# Designing a Minibinder against FMN-Dependent NADH:Quinone Oxidoreductase

The target is the FMN-dependent NADH:quinone oxidoreductase from Pseudomonadota, possibly a single domain of it.

Target sequence: MAKLLHIEASPRGAESFSSRAAAAFVDEYRRSHPQDEIEQLRLFEHALPDFDAEAAAQKMQHIAQLMRGEQGVAPVGKWAGVVAEIERLKAADKVLISTPMWNFSLPYRLKHYLDVILQPGLTFYVNRQGEYVGKLRGKPLQLIIASGSAYAPGFPRADGGTKTDFLQAYLLHVGRWLGFEDIRVIRIQPTAHPVPGEVDALMQGGIEEARAAARSF

Starting binder: SDEELIEIIAFLLQFDQDFMSDDFLELMFKFAEKMLNGSGDPETREYLKEIIEKLKDILKRRR

Modelled complex:
């Protein structure tokens, strides 16, 4: 009996390509793993703490209390929110992230979530050899990414160079940093295609790919 | 946990510590000494010794 955490980074619900593929993934996952638990985290509806000066002070105060040997000390305020999000992530056996590309990169709510959970000693650490080690080892990560991308007509590269995907590249980097070794990617692109029938076929292909991925997840 | 605290200290010491107060650095030093005195594992003991030496150097430079 495992727990799947679905991190939903689109606010558009059923009108989002990444969300539609993720819904197909979750639907098929439930059928293929009927005893597993599924939790959905909708980042545009979920309260996340701002990691501002107040949160940083609460973190340092909590660390100081623990270092002084104070008993029964719980995190407080915004820092308690940060710890709660990390605990939610660590409790998952498998992780699914569905996200659109916004302005070449992540939606701000997904970046906010990642900034909350990337905490030394809690989700990664540095070993004696100076190497960074992620603490989420042994968990598979599925990415479902939708983009209009530079493959769409009308978006030529000005410099003539090779296009770089800053969303996938960043998510792969962070995923590896956190210790995910089994990272799988589904791409739904280009969603800005000028021919409507080809967009429908793209979406259906993404749905079928998501279902197949869920069966083996 | 004490392991998580050691890992936090090790991470913080990789960066410029000017933003941390002398009191907090002294607290980190005292905690690391306490953990060293209570640890029997050779790898952990050596790691803690390295942390303690770094903290001594930082505190010496700030005086």
């Amino acid at each position: 009996m495992a727990k799947l955490l679905h991190i939903e980074a689109s606010p558009r619900g059923a009108e989002s390509f990444s969300s539609r593929a993720a819904a197909a993934f979750v639907d098929e996952y439930r059928r293929s793993h009927p005893q597993d638990e599924i939790e959905q985290l909708r980042l545009f509806e979920h309260a996340l703490p701002d990691f501002d000066a107040e949160a940083a002070a609460q973190k340092m105060q909590h660390i100081a209390q623990l270092m002084r040997g104070e008993q029964g000390v719980a995190p407080v305020g915004k820092w308690a929110g940060v710890v709660a999000e990390i605990e939610r992530l660590k409790a998952a056996d498998k992780v699914l992230i569905s996200t659109p590309m916004w302005n070449f990169s992540l939606p701000y709510r997904l970046k906010h979530y990642l900034d909350v959970i990337l905490q030394p000693g809690l989700t990664f650490y540095v070993n004696r050899q100076g190497e960074y080690v992620g603490k989420l080892r042994g968990k598979p990560l599925q990415l479902i990414i939708a983009s209009g991308s530079a493959y769409a007509p009308g978006f030529p590269r000005a410099d003539g160079g090779t296009k770089t995907d800053f969303l996938q590249a960043y998510l792969l980097h962070v995923g590896r940093w956190l210790g995910f070794e089994d990272i799988r990617v589904i791409r739904i692109q280009p969603t800005a295609h000028p021919v409507p029938g080809e967009v429908d076929a793209l979406m259906q292909g993404g749905i079928e790919e998501a279902r197949a991925a869920a069966r083996s997840f | 946990s004490d392991e998580e605290l050691i890992e936090i200290i090790a991470f913080l010491l990789q960066f410029d510590q000017d933003f941390m107060s002398d009191d907090f650095l002294e607290l980190m030093f005292k905690f690391a000494e306490k953990m060293l005195n209570g640890s029997g594992d050779p790898e952990t003991r050596e790691y803690l010794k390295e942390i303690i030496e770094k903290l001594k150097d930082i505190l010496k430079r700030r005086r």

Nothing here was tested at the bench: the structures and all the effects on binding are a model's predictions.

## The hydrophobic helix face: binder Leu5 and Phe31

The first variant carried a single mutation, L5Q, in helix 1 of the binder, and its predicted affinity decreased sharply relative to the starting design. Leu5 had been packed against Leu66 and Met67, two greasy residues on a target helix. With Gln5 the model could not place the binder reliably, so there are no new contacts to read. A likely reason is polarity: glutamine's amide is costly to bury against leucine and methionine. The starting design remained the best so far.

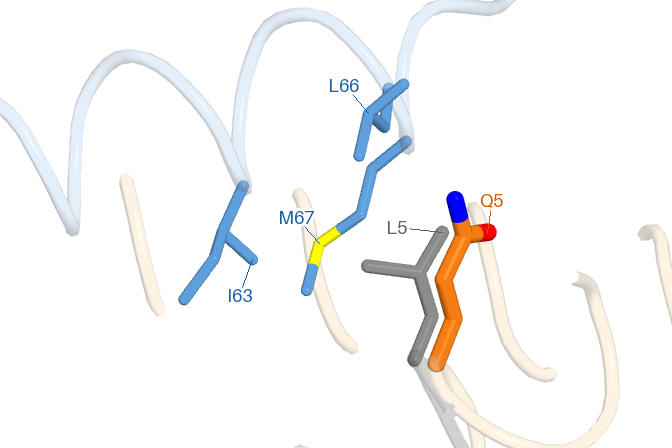
Close-up of L5Q, with the old side chain in gray, the new one in orange and target residues Ile63, Leu66 and Met67 in blue. Dashes in these pictures mark polar contacts in a single prediction; the text counts only contacts that most of the models share.

The next variant paired F31I in helix 2 with E43A in helix 3. With both changes, the binder was predicted to hold on to the target far more loosely than the best design so far. Phe31 had packed against the target's Met67, while Glu43 had made only slight contact with the target's Arg128. Again the model gave no trustworthy arrangement of the complex. Isoleucine is smaller than phenylalanine and has no aromatic ring, which may have cost contact with Met67, but the two mutations were not separated. Neither was carried forward.

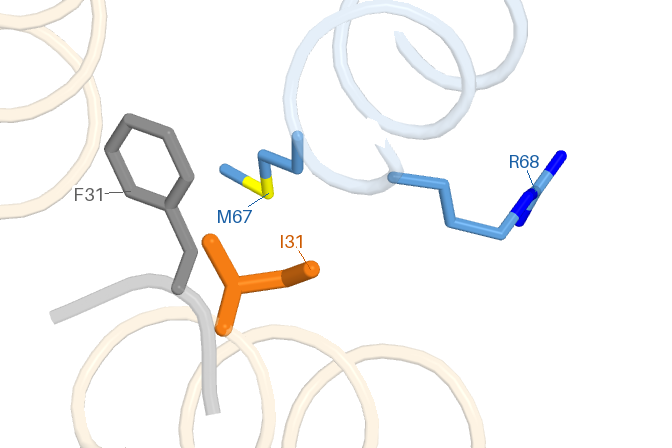
Close-up of F31I, with target residues Met67 and Arg68.

## The charged rim: target Lys90, Arg128 and Lys135

E7F in helix 1 and E46K in helix 3 were made together, and the pair was expected to weaken the complex. Glu7 had packed against the target's Tyr125 and formed a salt bridge with its Lys135; Phe7 kept only the tyrosine. Glu46 had both packed against and salt-bridged the target's Arg128, whereas Lys46 made no steady contact. Binder residues Glu3 and Glu4 picked up salt bridges with Arg128 and Lys135, but Glu4 let go of Lys90. The probable cause is charge, since two acids facing basic target residues were lost, one of them to a lysine. The best design so far was still the starting one.

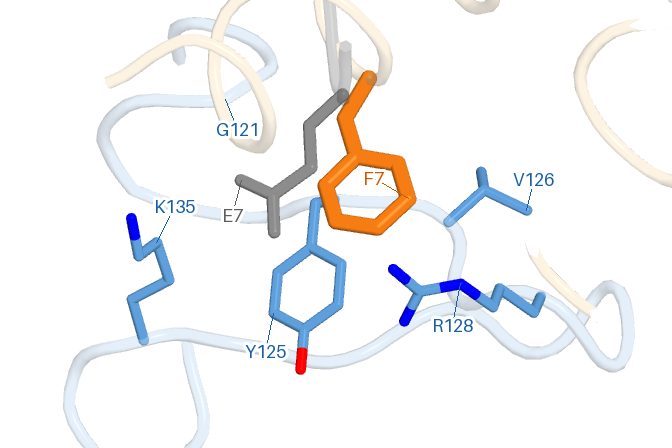
Close-up of E7F, with target residues Gly121, Tyr125, Val126, Arg128 and Lys135.

Two neighbors in helix 1 changed in the next variant, E4R and L5N. Relative to the best design so far, they made the binder a much poorer predicted binder of the target. Glu4 had formed a salt bridge with the target's Lys90 and packed against its Leu122, next to Leu5 on Leu66 and Met67. No dependable placement came out of the model, so the new side chains cannot be followed. Arginine would bring positive charge toward a lysine, and asparagine would bring polarity to a greasy site; either could plausibly hurt, and the variant does not say which did. Both positions stayed as they were.

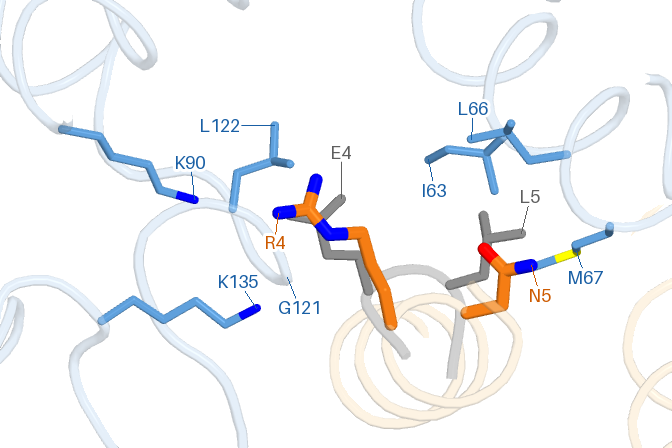
Close-up of E4R and L5N, with target residues Ile63, Leu66, Met67, Lys90, Gly121, Leu122 and Lys135.

Y47V, in helix 3, was tried alone, and its predicted affinity increased relative to the best design so far. The Tyr47 side chain had hydrogen-bonded to the backbone of the target's Val126 and packed against Arg128. Val47 gave up the hydrogen bond and kept the packing. Elsewhere, binder Leu12 reached the target's Met60 and Glu43 gained a salt bridge with Arg128, while Phe11 lost Tyr132 and Gln14 lost both Val126 and Tyr132. The contacts pull both ways; the added salt bridge may have helped, but they do not settle the matter. Y47V was carried forward in the new best design.

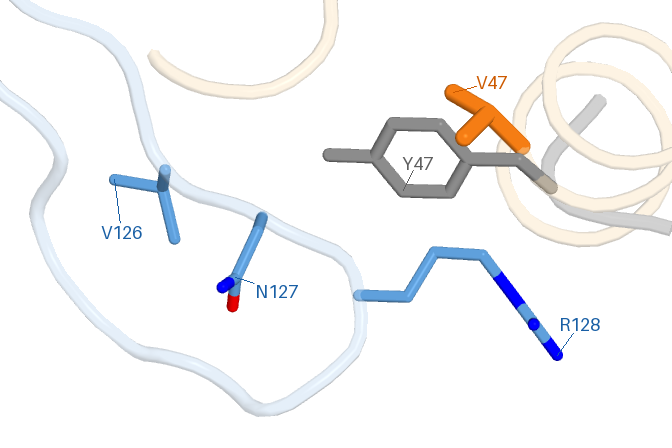
Close-up of Y47V, with target residues Val126, Asn127 and Arg128.

Position 7 came up again, this time with E7Q alone. After this mutation, the binder was predicted to hold on to the target about as tightly as the best design so far. Gln7 still packed against the target's Tyr125, and a hydrogen bond to Lys135 took the place of Glu7's salt bridge. Binder Ile9 lost its packing against the target's Met67. Glutamine is close to glutamate in size and can still pair with a lysine, which probably explains why so little changed. The mutation was not kept at this point, and Glu7 remained.

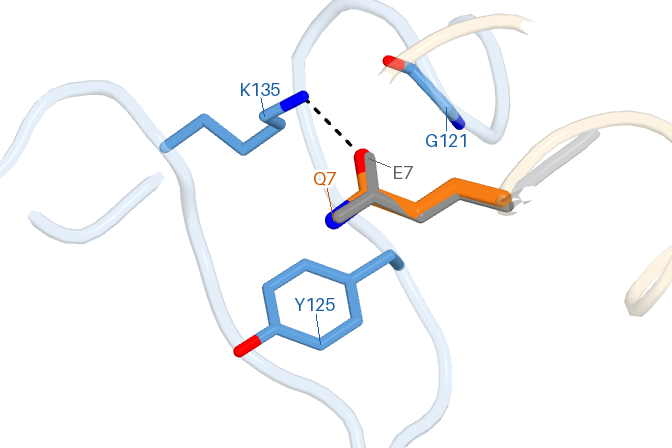
Close-up of E7Q, with target residues Gly121, Tyr125 and Lys135.

The next variant joined L5F in helix 1 with E50K in helix 3, and it was expected to weaken the complex severely. Before the change, Leu5 sat against the target's Leu66 and Met67, and Glu50 both packed against Arg128 and salt-bridged it. The model found no reliable placement for the altered binder. Lysine at position 50 would set positive charge near a target arginine, a likely source of repulsion. Phenylalanine is also bulkier than leucine, however, and the two effects cannot be told apart. The design with Val47 remained the best so far.

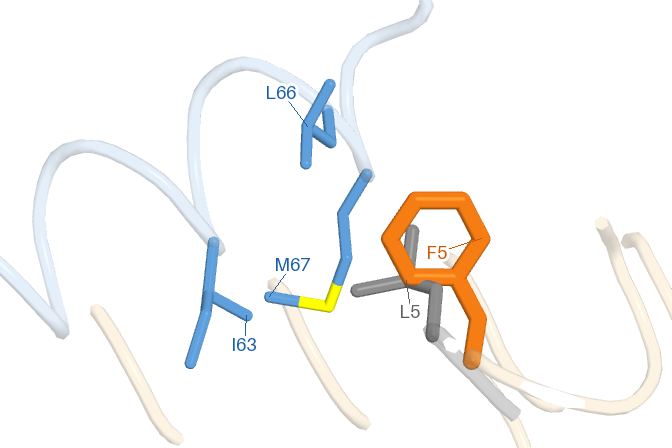
Close-up of L5F, with target residues Ile63, Leu66 and Met67.

## The aromatic patch and the Met67 surface: binder Phe11 and Leu27

L5I and F11W both fell in helix 1, and together they made the binder a poorer predicted binder than the best design so far. Ile5 kept Leu5's packing against the target's Leu66 and Met67. Phe11 had rested on the target's Pro120, Phe124 and Val126; Trp11 kept the first two and exchanged Val126 for Tyr132. Farther away, binder Leu12 lost Met60 and Glu43 lost its salt bridge with Arg128. Those distant losses may account for the drop, perhaps because the larger tryptophan needed more room, but neither mutation was tested alone here. Leu5 and Phe11 were retained.

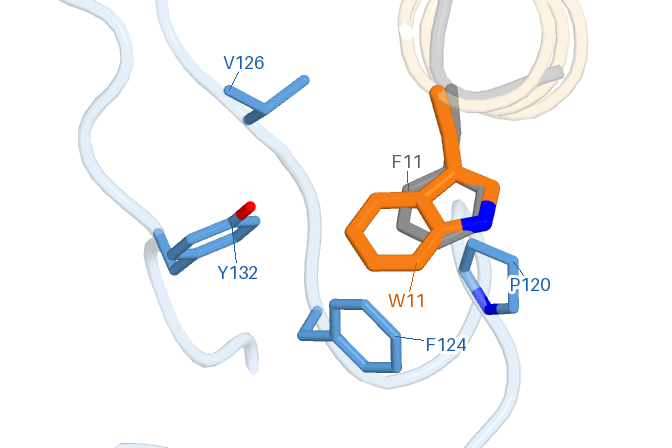
Close-up of F11W, with target residues Pro120, Phe124, Val126 and Tyr132.

L27I, in helix 2, was a single change between side chains of equal size and similar greasiness, and its predicted affinity decreased relative to the best design so far. Ile27 packed against the same target residues as Leu27 had: Ala64, Met67 and Arg68. The differences lay elsewhere. Binder Phe11 regained Tyr132 and Gln14 regained Val126, but Leu12 lost Met60, Phe24 lost Met67 and Glu43 lost its salt bridge with Arg128. Isoleucine's different branching may suit this surface less well, though its own contacts do not show it. Leu27 stayed.

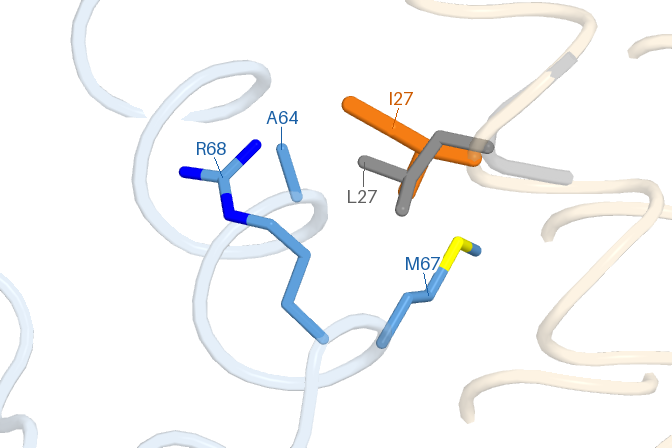
Close-up of L27I, with target residues Ala64, Met67 and Arg68.

## Facing Lys135 and Arg128: binder positions 7 and 50

E7Q returned, now together with E50D in helix 3. After these two mutations, the binder was predicted to hold on to the target more tightly than the best design so far. Gln7 again packed against the target's Tyr125 and hydrogen-bonded to Lys135. Asp50 kept the salt bridge with Arg128 but not Glu50's packing against it, and binder Glu43 lost its own salt bridge with that arginine. Since E7Q alone had made little difference in the same background, the gain probably depended on the shorter acid at position 50, by itself or in combination; E50D was never tried alone. The contacts listed do not explain the improvement. Both mutations joined Y47V in the new best design.

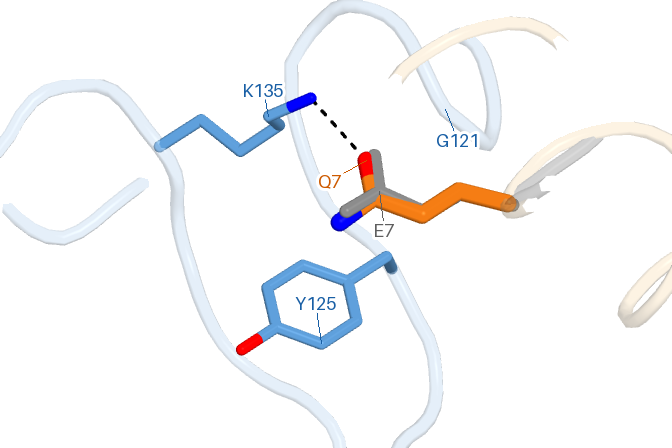
Close-up of E7Q, with target residues Gly121, Tyr125 and Lys135.

## Helix 1 and helix 2 against the target: binder positions 5, 9, 11 and 24

L5P and F11N changed helix 1 at two places, and the pair was expected to weaken the complex greatly. Pro5 made no steady contact, where Leu5 had held the target's Leu66 and Met67. Asn11 left Pro120 and Phe124, packed against Tyr125 and Val126 and hydrogen-bonded to the backbone of Val126. The whole binder shifted: Leu12, Gln14 and Phe15 found new partners in Ile63, Tyr132 and Pro120, while Glu4 lost Lys90 and Leu122, and Gln7 lost Lys135. Proline tends to disrupt helices, and asparagine lacks phenylalanine's greasy ring, so either could be to blame. Neither was kept.

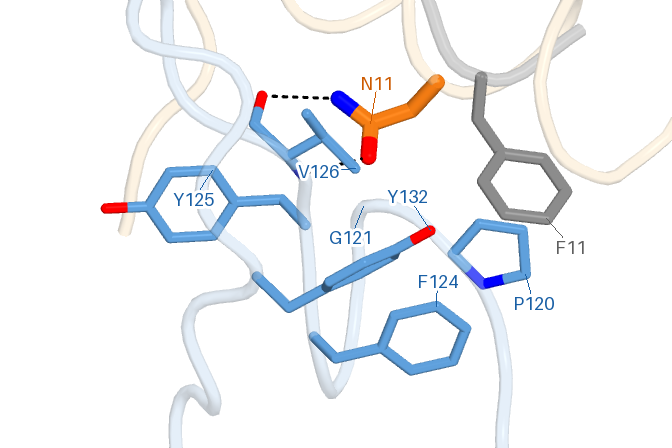
Close-up of F11N, with target residues Pro120, Gly121, Phe124, Tyr125, Val126 and Tyr132.

F11M isolated position 11, and relative to the best design so far it made the binder a poorer predicted binder of the target. Phe11 had packed against the target's Pro120 and Phe124. Met11 touched both and added Tyr125 and Val126, so its contacts actually grew in number. Away from the site, binder Val47 lost its packing against Arg128. The loss of the aromatic ring beside an aromatic target residue is a possible reason, and the result warns against judging a side chain by how many neighbors it touches. Phe11 remained.

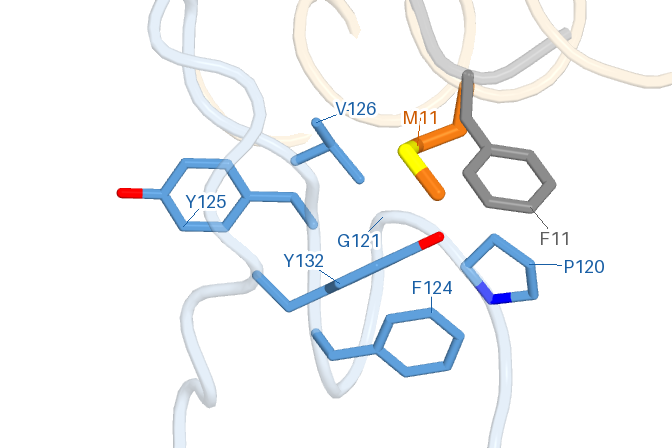
Close-up of F11M, with target residues Pro120, Gly121, Phe124, Tyr125, Val126 and Tyr132.

F24Y, in helix 2, adds one hydroxyl to an aromatic ring, and its predicted affinity increased relative to the best design so far. Phe24 had packed against the target's Met60, Ala64 and Met67. Tyr24 kept all three, and its side chain gained a hydrogen bond to the backbone of Met60. That extra polar contact, won without giving up any packing, is the likely reason. F24Y was carried forward with Y47V, E7Q and E50D.

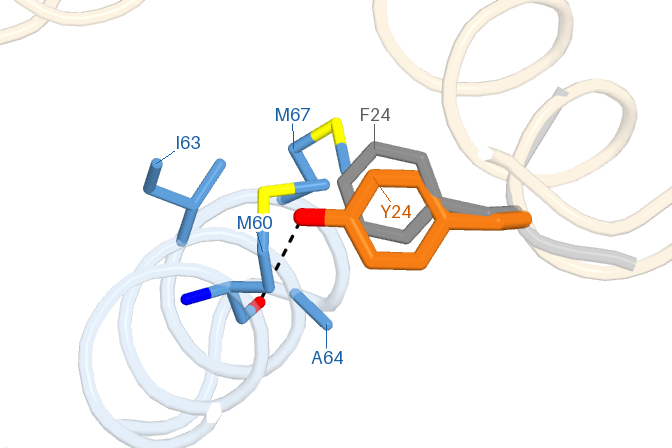
Close-up of F24Y, with target residues Met60, Ile63, Ala64 and Met67.

I9T and F11Y were then combined in helix 1, and the binder was predicted to hold on to the target more loosely than the best design so far. Ile9 had made only light contact with the target's Ile63 and Met67, and Thr9 grazed Met67 alone. Tyr11 kept Phe11's packing against Pro120 and Phe124. Nearby, binder Ile8 lost Gly121 and Leu122, and Tyr24 lost Met67. Threonine is more polar than isoleucine, which may have loosened this greasy region, but this variant alone cannot separate the two changes. Both were dropped.

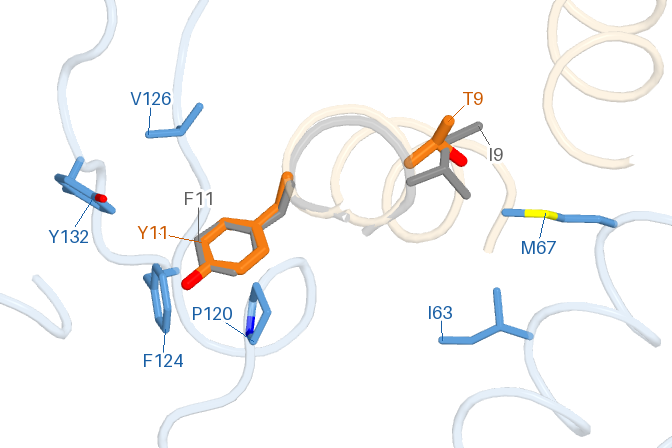
Close-up of F11Y and I9T, with target residues Ile63, Met67, Pro120, Phe124, Val126 and Tyr132.

## Arg128 and the aromatic patch: binder positions 50 and 11

D50L replaced the acid in helix 3 with a greasy side chain, and it was expected to weaken the complex. Asp50 had formed a salt bridge with the target's Arg128; Leu50 made no steady contact, and the neighboring binder residue Val47 lost its packing against the same arginine. The simplest inference is that leucine cannot offer the negative charge this arginine pairs with. Asp50 was kept.

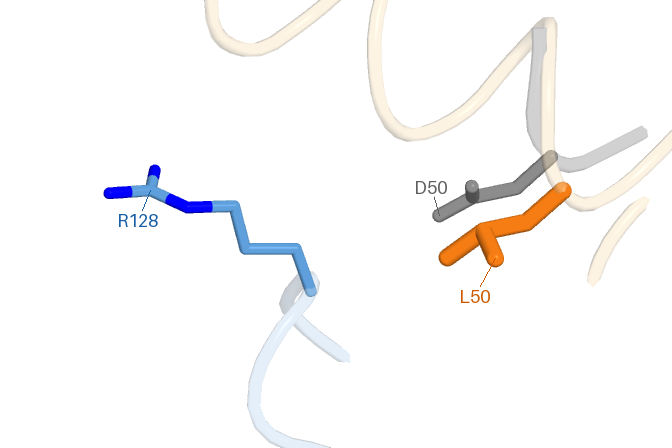
Close-up of D50L, with target residue Arg128.

F11Y was also made without I9T, and relative to the best design so far it gave a binder predicted to be about equivalent. Tyr11 held on to the target's Pro120 and Phe124 and added Val126. Keeping the aromatic ring probably preserved most of what matters here. Set beside the earlier pair, this result suggests that the loss there came from I9T, or from the two acting together. Phe11 stayed in place.

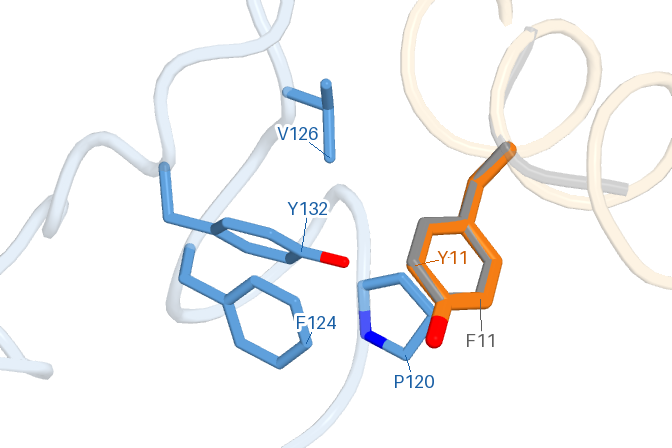
Close-up of F11Y, with target residues Pro120, Phe124, Val126 and Tyr132.

The best design overall carries E7Q, F24Y, Y47V and E50D, and it is predicted to bind far better than the starting design.

Final binder: SDEELIQIIAFLLQFDQDFMSDDYLELMFKFAEKMLNGSGDPETREVLKDIIEKLKDILKRRR

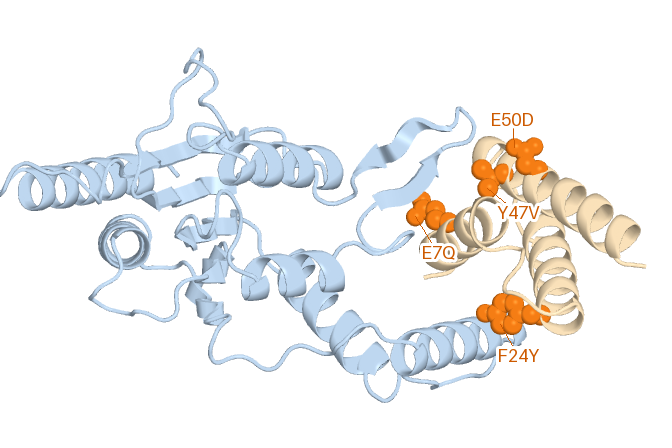
The whole final complex, with the target in pale blue, the binder in pale orange and the side chains that differ from the start as orange spheres.

## What this target wants from a binder

The predictions favor a greasy core with acids at its edges. In helix 1, position 5 should stay leucine, set against the target's Leu66 and Met67. Glutamine there was strongly unfavorable by itself; asparagine, phenylalanine, proline and isoleucine appeared only in losing pairs, so their own effects are less certain. Position 11 calls for an aromatic ring near Pro120 and Phe124: phenylalanine and tyrosine were about equal and methionine was worse, while tryptophan and asparagine were tried only in combination.

In helix 2, position 24 favors tyrosine, which packs against Met60, Ala64 and Met67 and also hydrogen-bonds to the backbone of Met60. Leucine is preferred to isoleucine at position 27. Phe31 is best left alone, although its replacement was tested only alongside another change.

Around the rim, the target offers Lys90, Arg128 and Lys135. An acid suits position 50, where aspartate appears to be the better choice and leucine was worse. Keeping Glu4 and Glu46 is sensible, though the evidence comes from paired mutations. Position 7 accepts glutamate or glutamine, and valine is favored over tyrosine at position 47.

What to avoid, then, is polarity against Leu66 and Met67, the loss of the ring at position 11, and the loss of negative charge beside Arg128. Adding positive charge near the basic rim also looks risky, but it was never tested in isolation. Contact lists alone are an imperfect guide: some variants kept or even gained contacts at the mutated position and were still predicted to bind less well.